User: The target is a putative response regulator from Methanocella, possibly just one domain of it: MRRDTIGIVEDEPEVADLYKTVFTACGMSISFVAADGLEAIESFKASDPKPFIIIMDHRMPVMMGVDAMKEMLKLNSGTKYVIVSADSSIRDEAIGAGASMFLEKPIQLKQLRSCVDTLLRQ
The starting design is a 67-residue minibinder: GEEEDEEEREESREEDARIVRTLFREIAEAFEDIIEFASSGGDEEEIARAFRKLAIFMRQFLEFLAD

Here is the predicted structure of the unmutated complex.
Amino acid sequence: MRRDTIGIVEDEPEVADLYKTVFTACGMSISFVAADGLEAIESFKASDPKPFIIIMDHRMPVMMGVDAMKEMLKLNSGTKYVIVSADSSIRDEAIGAGASMFLEKPIQLKQLRSCVDTLLRQ
Amino acid sequence: GEEEDEEEREESREEDARIVRTLFREIAEAFEDIIEFASSGGDEEEIARAFRKLAIFMRQFLEFLAD
Repeated sequence: MRRDTIGIVEDEPEVADLYKTVFTACGMSISFVAADGLEAIESFKASDPKPFIIIMDHRMPVMMGVDAMKEMLKLNSGTKYVIVSADSSIRDEAIGAGASMFLEKPIQLKQLRSCVDTLLRQ
Repeated sequence: GEEEDEEEREESREEDARIVRTLFREIAEAFEDIIEFASSGGDEEEIARAFRKLAIFMRQFLEFLAD
């Protein structure tokens, strides 16, 4: 499995651009960028290899991030998920559903990098 | 040990430098876009997007430097 690939699921294009910029600077390859949960699932199905990490906002139009994660986990169990939300009360649900990490908004880039570094070292 | 810790710190500093340079470049591009859109009578949506990008990237840039 390639360990340098990341998928980005974020409905705000400017935030998605920030993530792309930062992760590319960190040496990651961008597998896909999706604007909602359904697009994420379709991009995930089409990807080969599957991304090693997916960073996914929870509150998105069409489908919530935890629900999209559950569907993608059914397709492949090797991808690590980082769920991002302003609502910290969903942390336990996200982790219990299979997320590797949970990040509370507003995100600090050093926190995001540390999160990715942790997953890469596993 | 000690040598492995120093190598990890150097790699982190180099990554930090790449992040800072990339954020600054994106900020500069956003400013250029705003100026171009304002000068040419650009689409209101394009201008708004450029300002949103500037706000997001600038906040992250400043927070990153506040270490």
How does it sit?

Advisor: All structures and outcomes here are computed predictions, untested by experiment. On the binder's first helix, E15 and D16 form salt bridges with target R113, R18 hydrogen-bonds to the backbone of target A25, and I19 rests on target C26. On the second, R52 pairs with target E14, while I56, F57 and Q60 surround target L18. Binder F64 and D67 meet target K110.

User: Binder T22 rests against target T21. How does T22A look for binding?

Advisor: Very promising: predicted binding improves greatly. Alanine only grazes target T21 and A25, so the smaller side chain may let the helices settle together more comfortably. This mutant becomes the parent sequence.

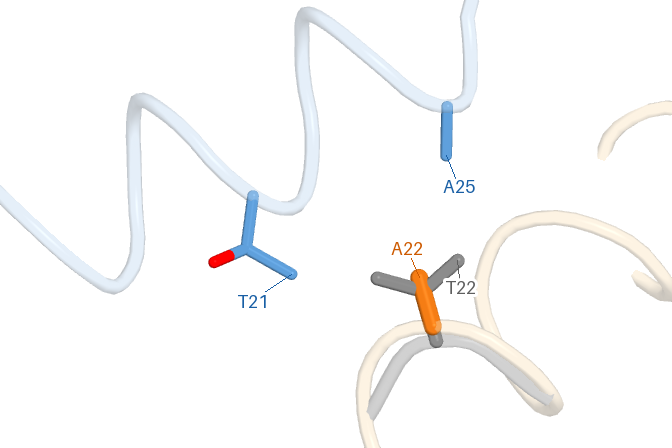
T22A beside target T21 and A25, with the old side chain gray, the new one orange and target residues blue. Dashes in these pictures mark polar contacts in a single prediction; the text counts only contacts that most of the models share.

User: Binder E15 touches target C26 and R113, R52 pairs with target E14, F57 covers target D17, L18 and T21, and F64 holds target K110. What consequence do E15M, R52A, F57S and F64Y have together?

Advisor: Predicted binding becomes much weaker. Y64 adds contacts with target L109 and R113, but two salt bridges vanish and S57 hardly reaches target L18. Those losses probably outweigh the additions.

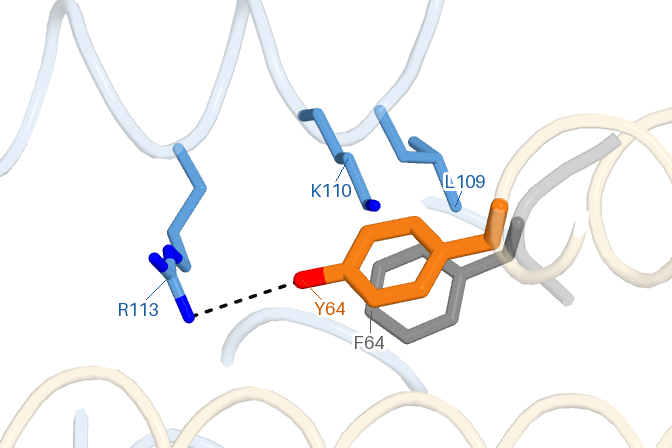
F64Y with target L109, K110 and R113.

User: Binder E15 pairs with target R113 but lies near the like-charged D117, and binder I56 touches target E14 and L18. Explain whether E15K with I56S gains or loses affinity.

Advisor: It loses a great deal of predicted affinity. K15 makes its salt bridge with target D117 instead, S56 has no lasting contact, and binder Q60 and F64 lose hydrogen bonds. The new charge pair apparently cannot make up for the rest.

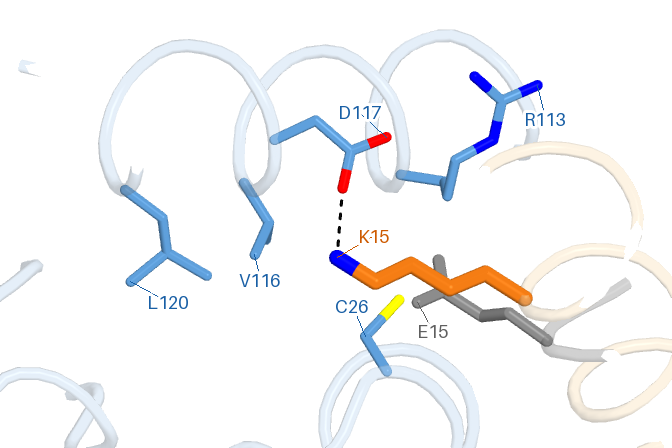
E15K with target C26, R113 and D117.

User: Binder R18 bonds to the backbone of target A25, and I19 lies on target V22 and C26. Do R18W and I19W render the binder less effective?

Advisor: Yes, far less effective in the prediction, which finds no reliable placement for it. Two tryptophans may be too bulky here.

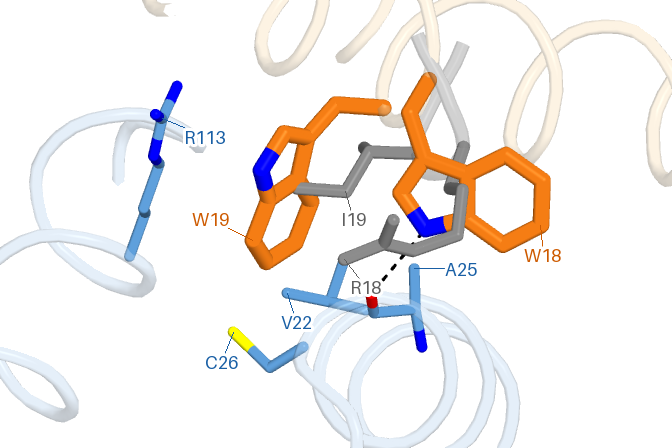
R18W and I19W near target V22, A25 and C26.

User: Binder S12 grazes target R113, F31 and A48 make no steady contact, and Q60 touches target L18 and L109 and bonds to the I107 backbone. Weaker or stronger with S12Q, F31Y, A48G and Q60H?

Advisor: Stronger, as modelled. H60 keeps both leucine contacts without the hydrogen bond, the other three gain no contacts, and binder I56 leaves target L18. The ring may suit the leucines, but no single mutation can be credited. All four enter the parent sequence.

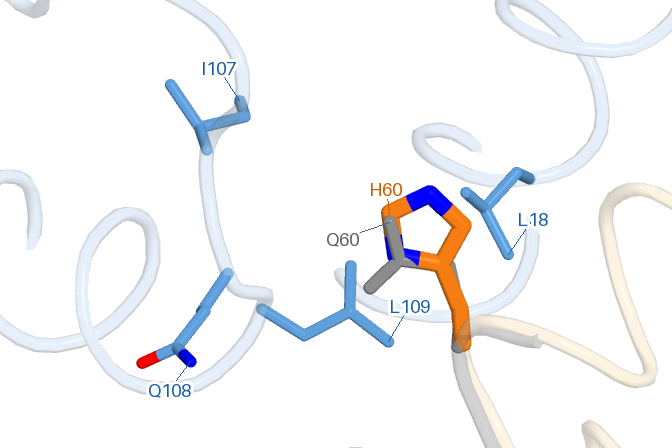
Q60H with target L18, I107 and L109.

User: Binder D67 leans on target K110. How does D67N look?

Advisor: Unremarkable, with predicted binding about the same. N67 makes a backbone hydrogen bond with target K110, and the negative charge seems dispensable. The parent sequence stays.

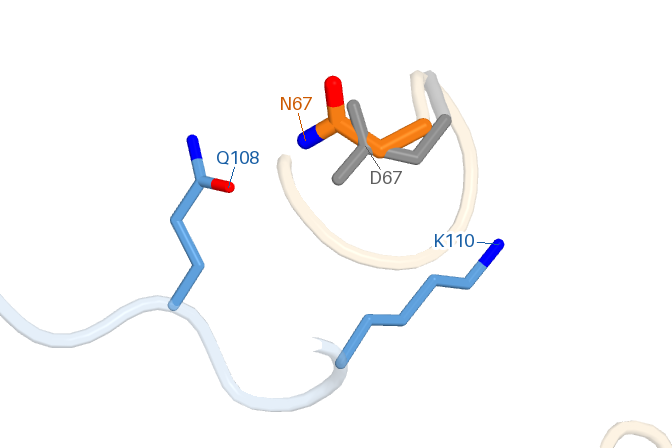
D67N near target Q108 and K110.

User: Binder G1 has no steady target contact. What consequence does G1S have alongside D67N, again beside target K110?

Advisor: Essentially none for predicted binding. S1 makes no lasting contact, and N67 touches and bonds to target K110, much as before. Neither is kept.

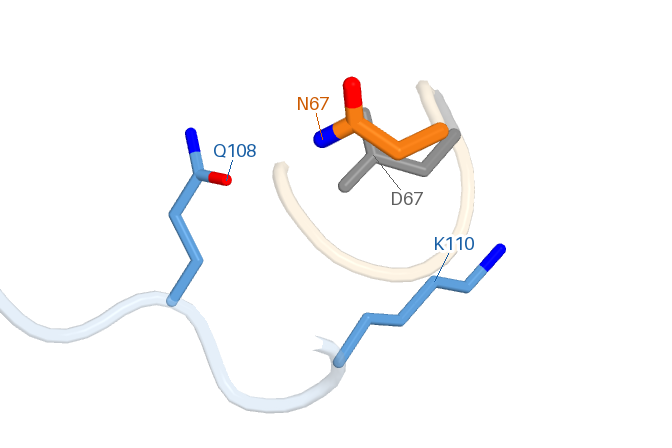
D67N with target Q108 and K110.

User: Binder E15 pairs with target R113, F57 covers target L18, E63 skims target Q108, and F64 holds target K110. Explain whether E15R, F57L, E63F and F64Y together gain or lose affinity.

Advisor: Predicted affinity falls sharply, and no dependable binding arrangement emerges. R15 could repel target R113 and leucine offers less surface than F57, but the effects cannot be separated.

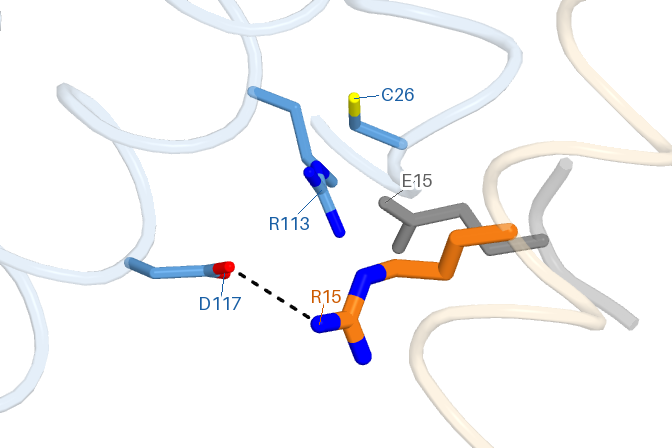
E15R near target C26, R113 and D117.

User: Binder Q12 grazes target R113, E15 and D16 pair with it, and F64 holds target K110. Do Q12G, E15I, D16E and F64Y render the binder less effective?

Advisor: Yes, it is predicted to be less effective. I15 touches target C26 and R113, but E16 disengages, so both salt bridges go. Y64 adds target L109 but lacks the backbone bond to K110. Extra nonpolar contact seems a poor trade for these polar links.

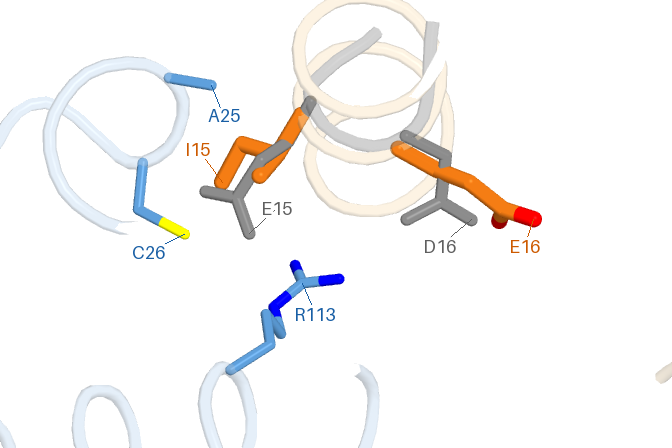
E15I and D16E with target A25, C26 and R113.

User: Binder I19 touches target V22, C26 and R113, while binder E26, I56 and E63 meet target T21, E14 and Q108 respectively. Weaker or stronger with I19M, E26P, I56L and E63Q?

Advisor: Much weaker, by prediction. L56 gains target V15 and L18, but M19 leaves target C26 and R113, P26 scarcely meets target T21, and Q63 disengages. Proline lacks a backbone NH and may distort the first helix.

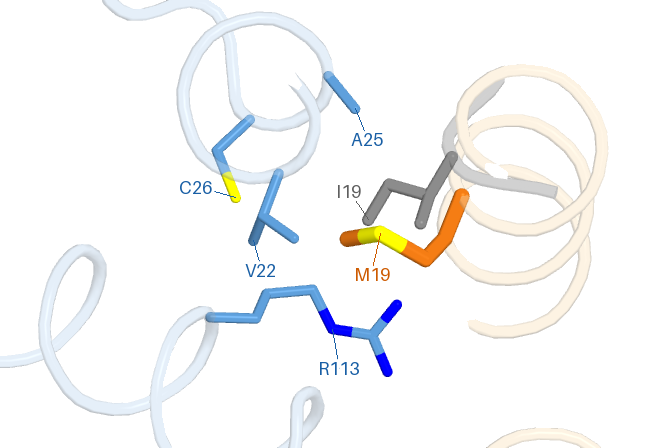
I19M with target V22, A25, C26 and R113.

User: Binder H60 sits on target L18 and L109, and F64 on target K110. How does H60F with F64I look?

Advisor: Unremarkable: computed binding barely moves. F60 also reaches target I107, Q108 and L112, while I64 shifts to target L109 and loses its hold on K110. Gains and losses may cancel, and the parent sequence stays.

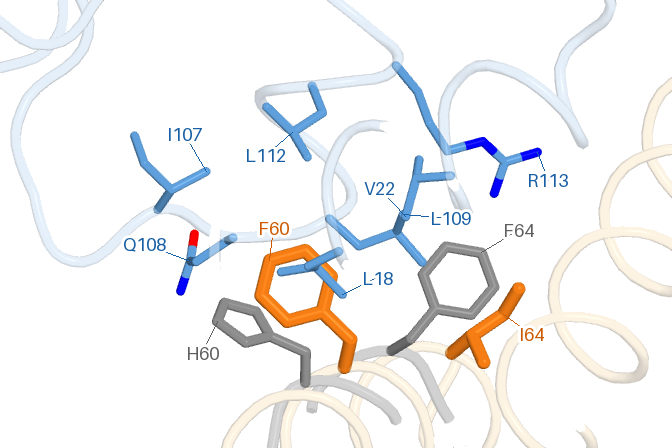
H60F and F64I with target L18, I107, L109 and L112.

User: Binder I34 and F61 have no steady target contact. What consequence do I34T and F61L have?

Advisor: Predicted binding becomes stronger. Neither new residue engages the target, and binder I56 loses target E14, so contacts do not explain it. The binder's own packing may change. Both join the parent sequence.

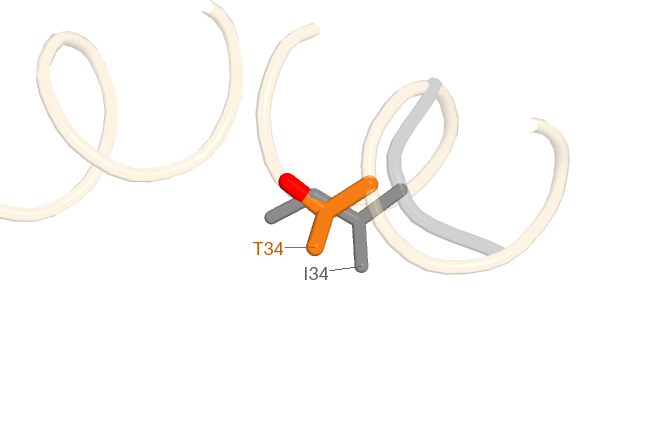
I34T, with no target residue close enough to draw.

User: Binder L54 makes no steady contact, and D67 leans on target K110. Explain whether L54F with D67N gains or loses affinity.

Advisor: Neither; predicted affinity is roughly conserved. F54 does not engage, and N67 only brushes target Q108 and K110, suggesting the tail contributes little. Neither is kept.

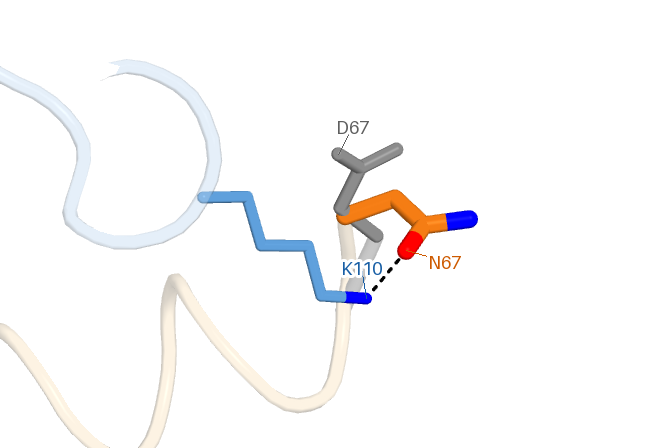
D67N beside target K110.

User: Binder E15 and D16 both pair with target R113, and E15 also touches target C26. Do E15D and D16L render the binder less effective?

Advisor: Yes, much less effective in the model. D15 hardly reaches target R113, L16 merely rests on it, and binder F64 loses its backbone bond to target K110. Both salt bridges go, so reach probably matters as well as charge.

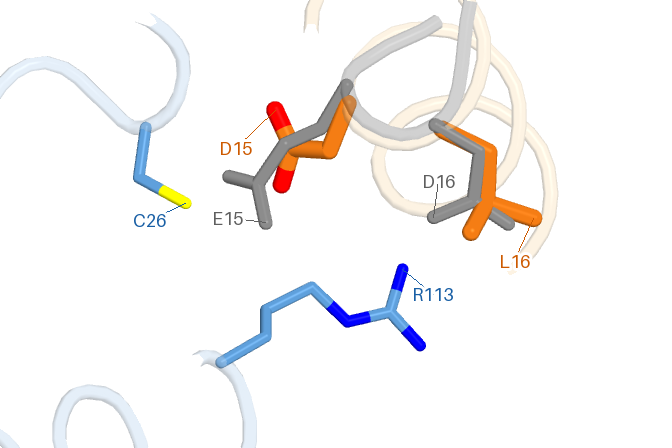
E15D and D16L with target C26 and R113.

User: Binder G42 and D43 lie in a loop without steady target contact. Weaker or stronger with G42A and D43S?

Advisor: Neither, as predicted. The loop stays off the target, and new contacts from binder Q12 to target R113 and binder I56 to target E14 bring no evident benefit. The parent sequence stays.

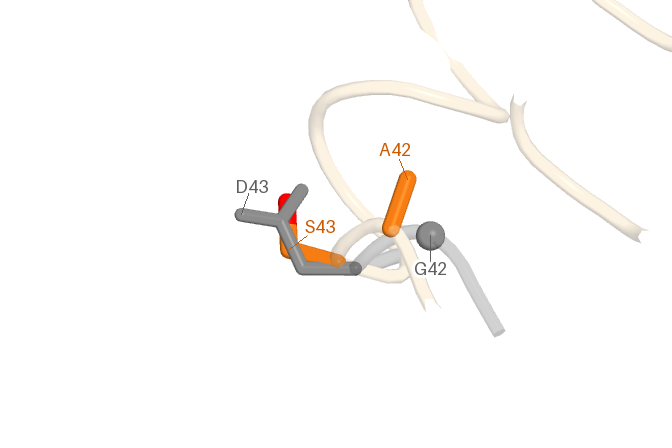
G42A and D43S, with no target residue close enough to draw.

User: Binder E29 makes no steady contact. How does E29Q look?

Advisor: Unremarkable, with expected binding about unchanged. Q29 does not engage either, so this charge probably matters little. It is not kept.

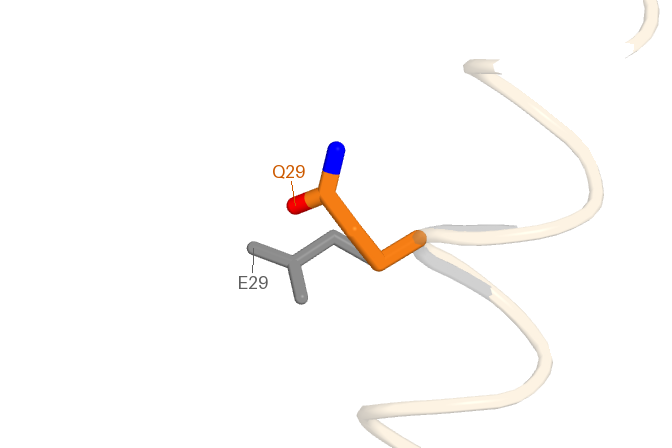
E29Q, with no target residue close enough to draw.

User: Which design is best overall, and what does this target want?

Advisor: The best carries S12Q, T22A, F31Y, I34T, A48G, Q60H and F61L, and is predicted to bind far better than the start, with a confidently modelled interface: GEEEDEEEREEQREEDARIVRALFREIAEAYEDTIEFASSGGDEEEIGRAFRKLAIFMRHLLEFLAD

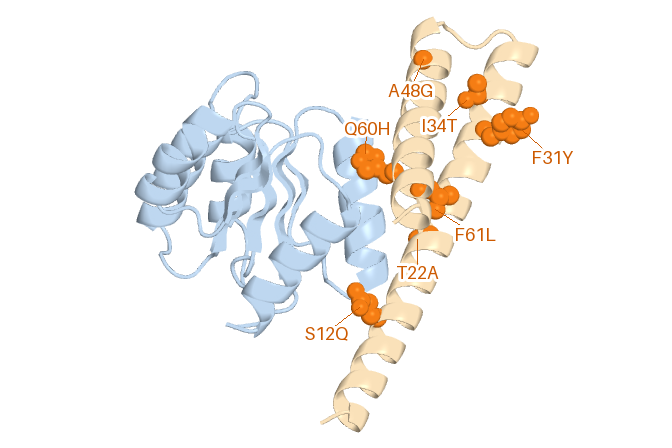
The final complex, with the target pale blue, the binder pale orange and side chains that differ from the start as orange spheres.

The predictions favor a small residue at binder position 22, where alanine gives the only isolated gain. They favor E15 and D16 against target R113: every mutant replacing E15 fares worse, though always with other mutations present. Binder R18 bonds to target A25, and the medium-sized nonpolar I19 fits target V22 and C26.

On the binder's second helix, they favor R52 opposite target E14, aromatic F57 over target L18 and T21, and a ring at position 60 against target L18 and L109. Binder F64 holds target K110, though isoleucine is tolerated there alongside F60, and position 67 needs no charge.

They argue against combinations that break the salt bridges to target R113, shrink binder F57, put tryptophans at binder positions 18 and 19, or place proline within the first helix.